# Shaping a minibinder against thiamine-phosphate synthase

The target was thiamine-phosphate synthase from Pseudomonadota, an enzyme of vitamin B1 biosynthesis. The binder was a miniprotein of 73 residues.

Target sequence: MNNSFLQLMLVTNKHNIPTDAYLQFVEACLKAGVTSVQLREKSLQLKQFLQFGQSLKYLLDSYNVPLIVNDQLEACIKLKANGIHLGQSDTPITTARAALGPDKIIGLSVNTITEAQNAQTYSQSIDYIGVGPIFPTNNKPNVQTVWGLTGLTQVALLSSLPIVAIGGIDTDNAASVMRAGATGIAAIGLFHNAQDPFLITKNLITIITKANQ

Starting binder: MREAKARRFLRKKYRLYRRFFGEGLSRAEAQRRFRELILEFRPFGAFDPDDPEEARAFEAFVRDPAFFALDLD

Backbone model:
């Protein structure tokens, strides 16, 4: 599987925005160059999650952009999503691979060097690792331990898996994140807080593409 | 075959190392410090997780003094 879908990943944060309006926002980012979307909506009940997910899947299919479901294996299957992204305490990798088959994308978040090393033993079963937060951010209100550029590079030096970096990344620091060894960047607030989501996305993918040259 | 795979892996990681850590270092010093990091982090399972003997051969390759004769730039 090529890694182009990792270049720029939008993580959803629909909140209370009506579905049609939210999909217009997502479509602006798709037109600007988002390469994958992760459906992450912790507050939606399963029925609402699937209804929104189906609408999102239809939109993404028209741009040939993969949908990655956060955590929920059943939803990934029901939506016929292109993949799943897992945390350390979520569905085990072996269970997810068995249920999804050999062709679906599986990503794994790692929080420590030890977890990054352990992830390498699954390199035939997962497609990428997520490393974050890189910089301080308010989008995850938990205790904030940050990797920094040094930590990101340490993971990149040990990893055979491509890395998606997330957390506190914006157009001012994205180039440094790519130089530190990230394959791509995922973001939440960068897209959702922008005055012009199309323009910020276009600028960000330009920086990422230059760094990958 | 094993040497070609090991060389490709090392060149990829060395280019990353030079970009981030190696500013201002001579080629010899950068390569020496890079080797120390590779041995410290022990990415040998990441090199080939399906073949433990290849990982061991890679470690032996990195530990061999001939490592310093490699052109990793």
């Amino acid at each position: 599987m090529n890694n182009s879908f990792l270049q720029l990943m939008l993580v959803t944060n629909k909140h209370n925005i009506p579905t049609d309006a939210y999909l217009q926002f997502v479509e602006a980012c798709l037109k600007a160059g988002v390469t994958s979307v992760q459906l992450r909506e912790k507050s939606l009940q399963l029925k609402q999650f699937l209804q929104f997910g189906q609408s999102l899947k239809y939109l993404l299919d028209s741009y040939n952009v993969p949908l990655i479901v956060n955590d929920q294996l059943e939803a990934c299957i029901k939506l016929k999503a292109n993949g799943i992204h897992l945390g350390q305490s979520d569905t085990p990798i072996t269970t997810a691979r068995a249920a999804l088959g050999p062709d679906k994308i599986i990503g794994l978040s790692v929080n420590t060097i030890t977890e990054a090393q352990n992830a390498q033993t699954y390199s035939q079963s997962i497609d990428y690792i997520g490393v974050g937060p890189i910089f301080p951010t308010n989008n995850k209100p938990n205790v904030q331990t940050v990797w920094g550029l040094t930590g990101l590079t340490q993971v990149a030096l040990l990893s055979s898996l491509p890395i998606v970096a997330i957390g506190g990344i914006d157009t001012d620091n994205a180039a440094s994140v790519m130089r530190a060894g990230a394959t791509g960047i995922a973001a939440i607030g960068l897209f959702h807080n922008a005055q012009d989501p199309f323009l910020i996305t276009k600028n960000l993918i330009t920086i990422i593409t230059k760094a990958n040259q | 075959m094993r040497e070609a795979k090991a060389r490709r892996f090392l060149r990829k990681k060395y280019r990353l190392y030079r970009r981030f850590f190696g500013e201002g270092l001579s080629r010899a010093e950068a390569q020496r410090r890079f080797r120390e990091l590779i041995l410290e982090f022990r990415p040998f399972g990441a090199f080939d997780p399906d073949d433990p003997e290849e990982a061991r051969a890679f470690e032996a390759f990195v530990r061999d003094p001939a490592f310093f004769a490699l052109d990793l730039d």

The site was mostly helical. It ran along the target from Ile113 to Gln124 and from Leu149 to Ser159, and took in Arg179 to Gly181. Below, residues numbered above 100 belong to the target and all others to the binder.

All structures and binding effects came from a computer model's assessment of the interface, and none was measured. A script chose the changes, and each design was built on and compared with the incumbent, the highest-ranked sequence up to that point.

## 1. Binder position 20

Methionine in place of Phe20 was predicted to weaken binding. From the binder's first helix, the phenylalanine ring had rested against the target's Leu149, Thr150, Thr153 and Ala180. The model could not place the methionine design reliably, so no new contacts were available to explain the result. The starting binder remained the incumbent.

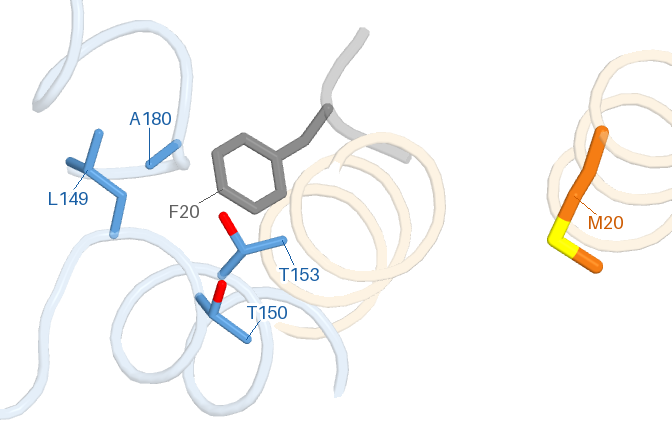
Methionine (orange) in place of Phe20 (gray), overlaid on the earlier pose, with target Leu149, Thr150, Thr153 and Ala180 in blue. Only one of the repeated predictions is pictured each time, with dashes for its possible hydrogen bonds; the discussion ignores those that don't recur across predictions.

## 2. Binder positions 17 and 41

With tryptophan in place of Tyr17 and serine in place of Phe41, computed binding went down sharply. Tyr17 had only grazed Leu157, whereas Phe41, in the second helix, had lain against Gln154 and Leu158 and hydrogen-bonded through its backbone to Gln117. The new complex was uncertain. Small, polar serine may have left Leu158 uncovered, but the tryptophan could also have been responsible.

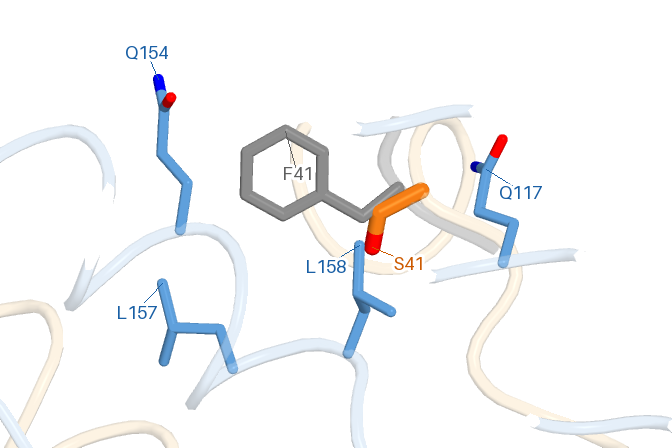
Serine in place of Phe41, with target Gln117, Gln154, Leu157 and Leu158.

## 3. Binder positions 16 and 50

Tyrosine in place of Leu16, together with glutamate in place of Asp50, ranked far lower. Leu16 had nestled among Thr153, Ala156, Leu157 and Ala180, while Asp50, in a loop, had hydrogen-bonded to Gln124. No dependable arrangement emerged. A large ring with a hydroxyl might fit poorly in the leucine's mostly nonpolar space, although the two changes were not separated.

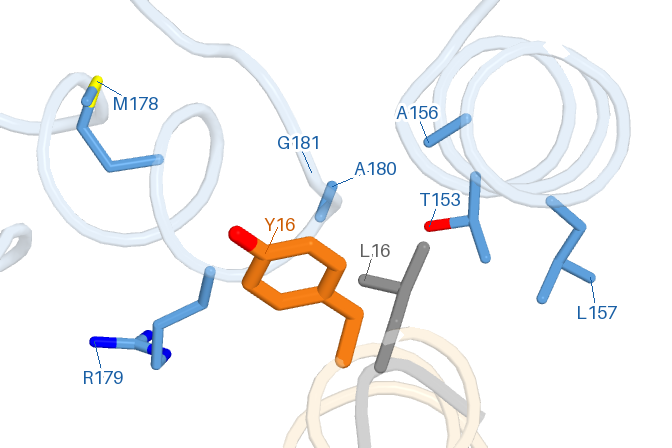
Tyrosine in place of Leu16, with target residues including Thr153, Ala156, Leu157 and Ala180.

## 4. Binder position 21

Arginine in place of Phe21 made the design much less likely to bind, by the model. The ring had covered Thr150 and Thr153, and the arginine design had no trustworthy docking. Threonine offers a methyl group as well as a hydroxyl, so this patch probably suited a flat, nonpolar partner better than a flexible, charged one.

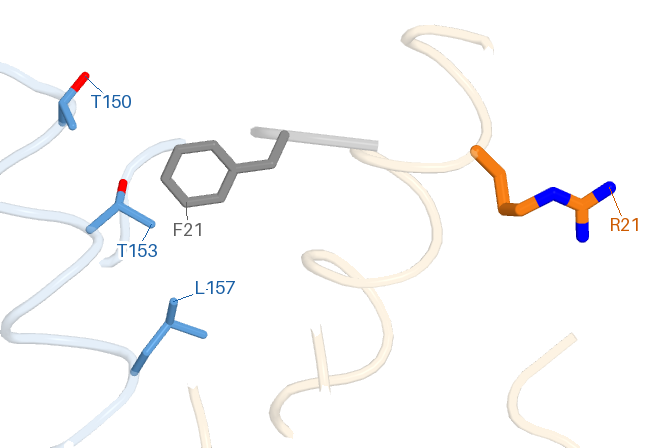
Arginine in place of Phe21, overlaid on the earlier pose, with target Thr150, Thr153 and Leu157.

## 5. Binder positions 13 and 50

This design had isoleucine in place of Lys13 and glutamine in place of Asp50, and it scored far below the incumbent. Lys13 had leaned on Leu157 and hydrogen-bonded to the backbone of Ala156 and Ser159. Isoleucine's side chain cannot make such bonds, which suggested one cause. However, the placement was unresolved, and the glutamine might have disturbed the contact with Gln124.

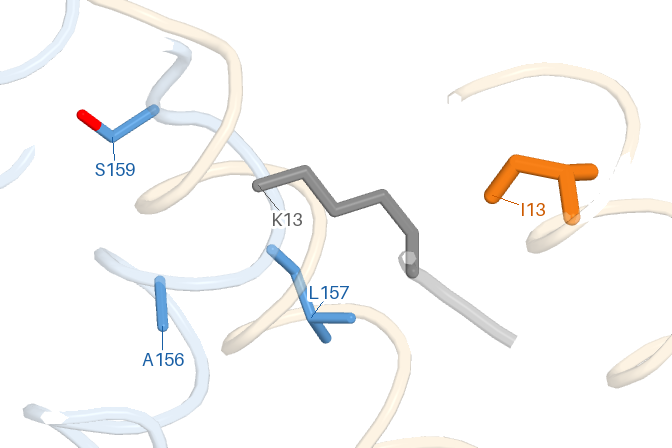
Isoleucine in place of Lys13, overlaid on the earlier pose, with target Ala156, Leu157 and Ser159.

## 6. Binder positions 37 and 41

Alanine in place of Leu37, combined with leucine in place of Phe41, was predicted to strengthen binding greatly. Leu37 had just brushed Leu157, and the alanine made no consistent contact. Leu41 kept the contacts with Gln154 and Leu158 and the backbone bond to Gln117, while also reaching Ile113 and Leu157. Elsewhere, the bond from Asp50 to Gln124 disappeared.

A branched side chain may have meshed better with these aliphatic target residues, or the alanine may have made room. Neither change was tested alone, and both passed into the new incumbent.

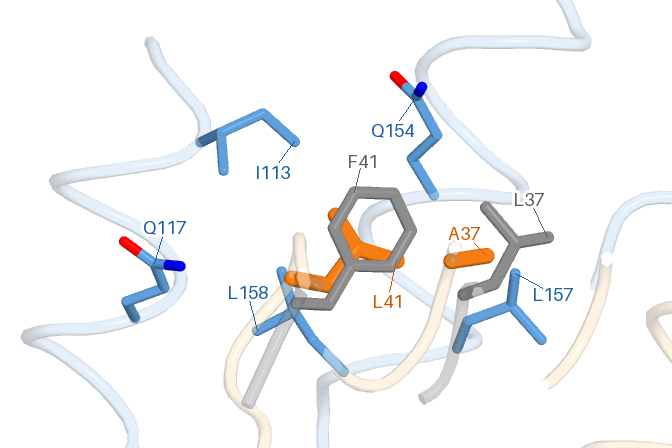
Leucine in place of Phe41 and alanine in place of Leu37, with target Ile113, Gln117, Gln154, Leu157 and Leu158.

## 7. Binder positions 13 and 43

Isoleucine in place of Lys13 and tryptophan in place of Pro43 gave a design that ranked much lower. The lysine's bonding group was gone again, as was the loop proline that had touched Leu158, and the model settled on no convincing complex. Both designs containing Ile13 had fallen steeply, which pointed toward the lysine without isolating it.

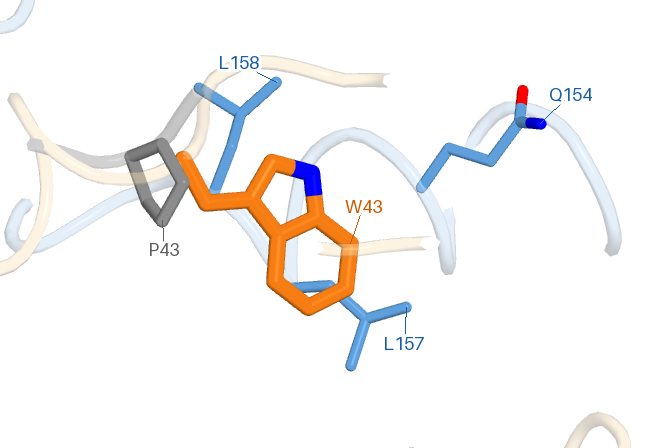
Tryptophan in place of Pro43, overlaid on the earlier pose, with target Gln154, Leu157 and Leu158.

## 8. Binder position 20

Methionine in place of Phe20, now alongside Ala37 and Leu41, scored above the incumbent. Met20 gave up Leu149 and Thr150, kept Thr153 and Ala180, and reached Arg179. The backbone of neighboring Arg19 also gained a hydrogen bond to Arg179.

The same change had ranked lower in design 1, so its value depended on the rest of the binder. Perhaps the altered second helix allowed a seating that suited the flexible methionine. Met20 was carried forward.

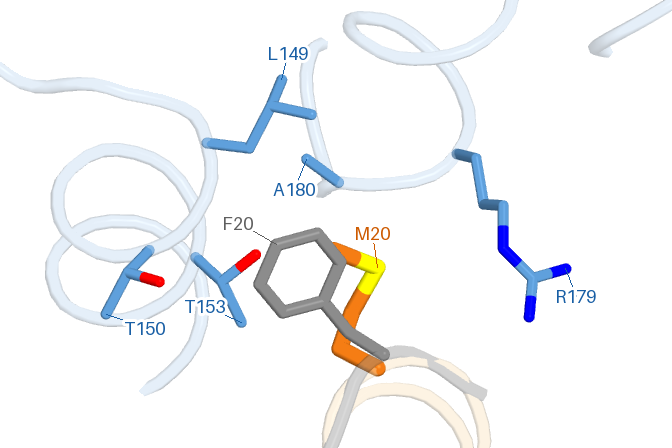
Methionine in place of Phe20, with target Leu149, Thr150, Thr153, Arg179 and Ala180.

## 9. Binder position 42

Computed binding went up with phenylalanine in place of Arg42. This loop arginine had hardly reached Gln117, whereas the ring settled against Leu158, and adjacent Pro43 gained Gln117 and Gln120. Leu41 lost Leu157, and the contacts with Arg179 gained in design 8 lapsed. Covering more of the hydrophobic Leu158 and drawing in the loop apparently outweighed those losses. This design became the incumbent.

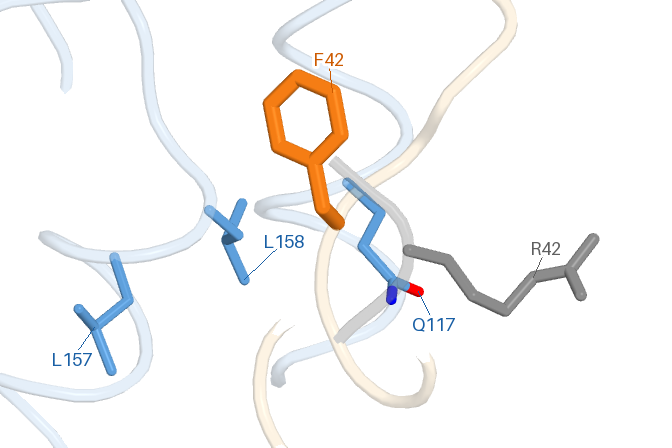
Phenylalanine in place of Arg42, with target Gln117, Leu157 and Leu158.

## 10. Binder position 16

Arginine in place of Leu16 was predicted to weaken binding substantially. It retained Thr153, Ala180 and Gly181 and added a hydrogen bond to the backbone of Arg179, but it left Ala156 and Leu157. Lys13, Phe34 and Ile38 made new contacts with Leu157, while Leu41 lost Ile113. These gains evidently did not compensate for replacing a snug nonpolar residue with a long, charged one.

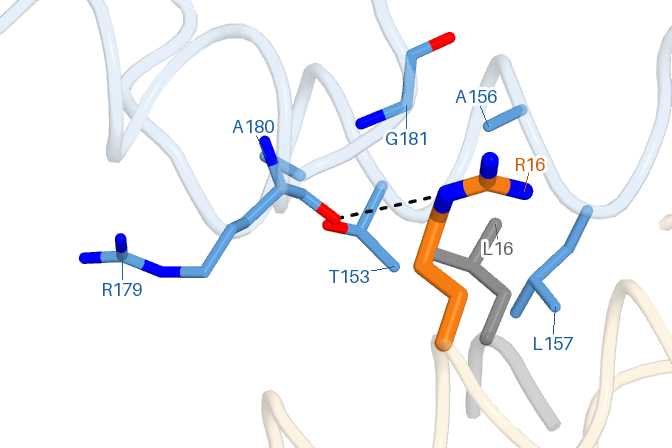
Arginine in place of Leu16, with target Thr153, Ala156, Leu157, Arg179, Ala180 and Gly181.

## 11. Binder position 34

The design with tryptophan in place of Phe34 ranked far lower. Phe34, in the second helix, had only skimmed Leu157, and the tryptophan made no lasting contact with the target. Phe9 picked up Ser160, and Leu41 lost Ile113. These modest differences hardly explained so large a drop, though the bigger ring may have disturbed the binder's own packing.

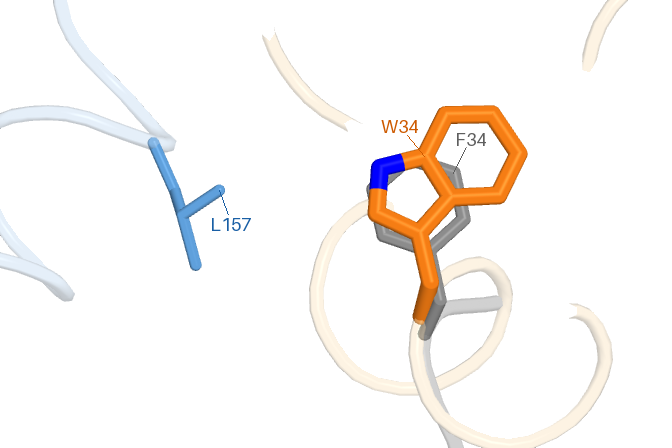
Tryptophan in place of Phe34, with target Leu157.

## 12. Binder positions 16 and 20

With valine in place of Leu16 and leucine in place of Met20, the model rated binding much less likely. The outgoing residues had shared Thr153 and Ala180, and their replacements could not be positioned with confidence. Both were still hydrophobic, so shape probably mattered: valine is shorter and less comfortable in a helix, and leucine is less pliable than methionine. Either could have caused the loss.

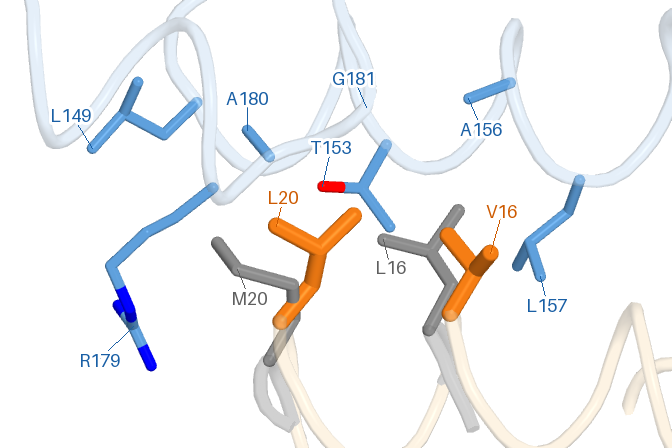
Valine in place of Leu16 and leucine in place of Met20, overlaid on the earlier pose, with target residues including Thr153, Ala156, Leu157 and Ala180.

## 13. Binder position 19

Tyrosine in place of Arg19 sent computed binding steeply down. Arg19 had lain along the target's Arg179 and hydrogen-bonded to its backbone, despite their neighboring positive charges. Tyrosine removed that charge pairing and still touched and bonded to Arg179, though no longer to its backbone. Met20 gained Leu149, Asp50 met Gln124, and Pro43 lost Leu158. The backbone bond may have been worth more than relief from repulsion.

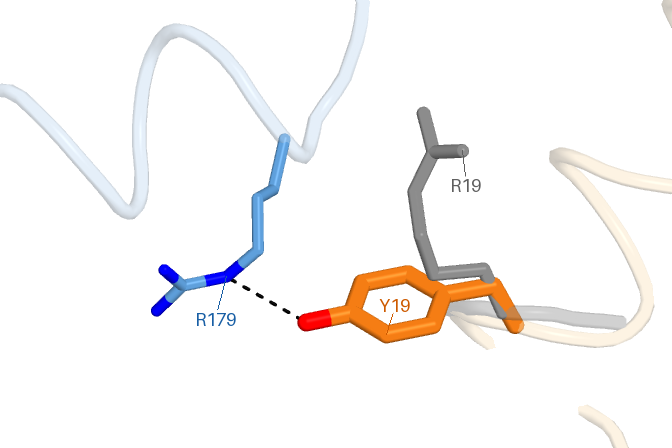
Tyrosine in place of Arg19, with target Arg179.

## 14. Binder position 46

Proline in place of Ala46 scored far below the incumbent. The loop alanine had sat against Gln120, but the proline had no stable partner on the target. Pro43 lost Gln117, Gln120 and Leu158, although Leu41 regained Leu157 and Pro49 met Thr121. Proline restricts the backbone and probably reshaped the loop.

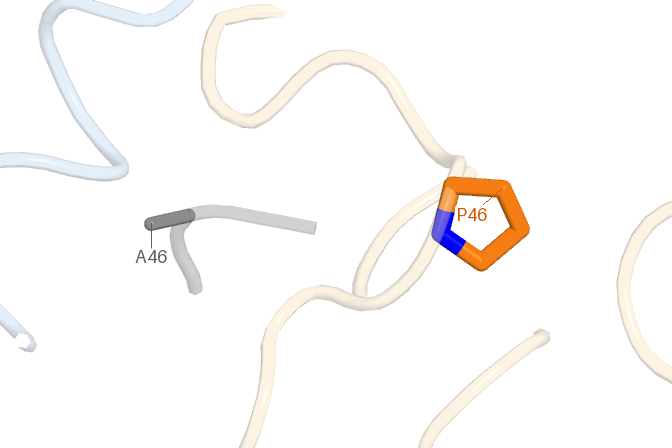
Proline in place of Ala46, with the earlier binder overlaid on the new pose and no target residue near enough to draw.

## 15. Binder position 46

Glutamate in place of Ala46 also ranked lower, though less severely. It traded Gln120 for Thr121, touching it and forming a hydrogen bond between the two backbones. Pro49 reached Thr121, Met20 reached Arg179 and Leu41 regained Leu157, but Pro43 lost Leu158. The longer, charged side chain seemed to shift the loop to a less favorable position.

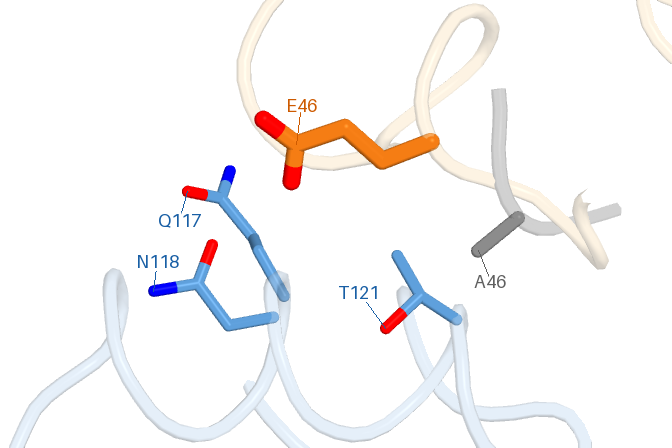
Glutamate in place of Ala46, with the earlier binder overlaid on the new pose, beside target Gln117, Asn118 and Thr121.

## 16. Binder position 46

Arginine in place of Ala46 was predicted to weaken binding. It made the same contacts with Thr121 as glutamate and added hydrogen bonds to Gln117 and Asn118, while Leu41 again touched Leu157. Every replacement for Ala46 had given up its contact with Gln120. Since both charges ranked lower, alanine's small size probably mattered more than extra hydrogen bonds, which must compete with water.

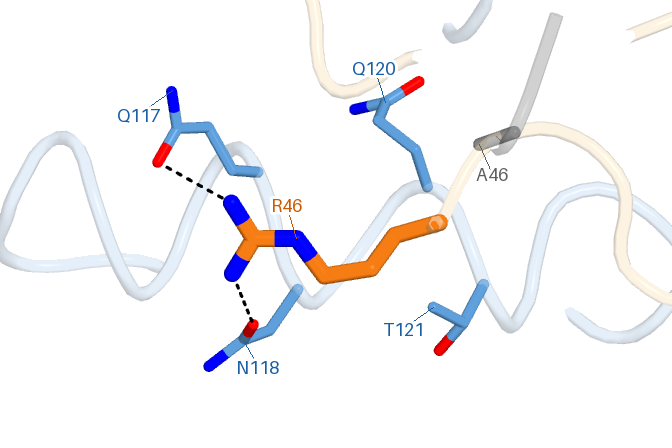
Arginine in place of Ala46, with target Gln117, Asn118, Gln120 and Thr121.

## 17. Binder position 20

Computed binding dropped markedly with tryptophan in place of Met20. The ring kept Thr153 and Ala180, added Leu149 and Arg179, and hydrogen-bonded to the backbone of Arg179. Asp50 also recovered its bond to Gln124. The contacts alone did not explain the drop, although the bulky, rigid ring may have strained the fit.

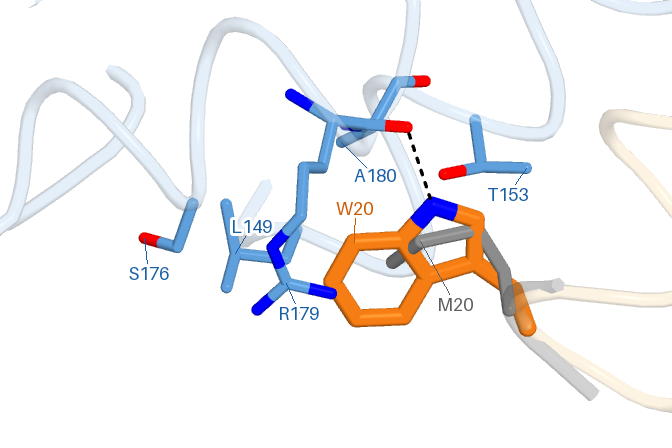
Tryptophan in place of Met20, with target Leu149, Thr153, Ser176, Arg179 and Ala180.

## What the target favored

Design 9 was the best overall, carrying Met20, Ala37, Leu41 and Phe42. It ranked far above the starting binder, and its interface was predicted with confidence.

Final binder: MREAKARRFLRKKYRLYRRMFGEGLSRAEAQRRFREAILELFPFGAFDPDDPEEARAFEAFVRDPAFFALDLD

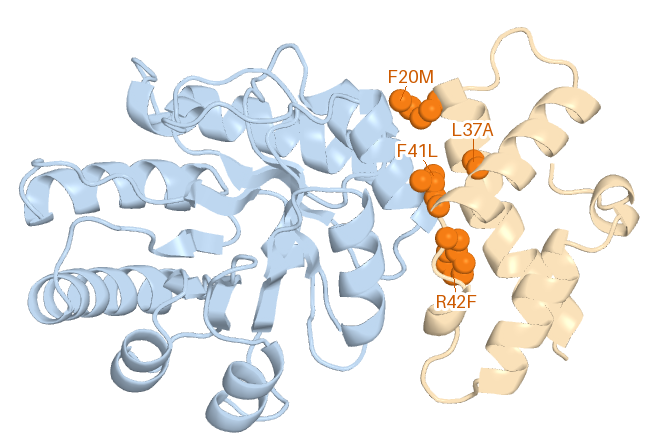
The whole final complex, with the target pale blue, the binder pale orange and the changed side chains as orange spheres.

On the binder's first helix, the predictions favored a nonpolar face: Leu16 among target Thr153, Ala156, Leu157 and Ala180, and Phe21 over Thr150 and Thr153. Flexible Met20 was preferred beside them, but only once Ala37 and Leu41 were present. Flanking this face, Arg19 and Lys13 supplied long hydrogen-bond donors to the target backbone, though the case for Lys13 rested on paired changes.

Around target Ile113 and Leu158, the model favored Leu41, introduced together with Ala37, and an aromatic ring at position 42. The loop did best with Pro43 and a small Ala46 close to Gln120.

The predictions argued against arginine at positions 16 and 21, tryptophan at 20 and 34, tyrosine at 19, and proline or long charged residues at 46. Added bulk and extra hydrogen bonds often accompanied weaker computed binding, and the model appeared to prefer closely fitted nonpolar side chains with polar anchors at their edges.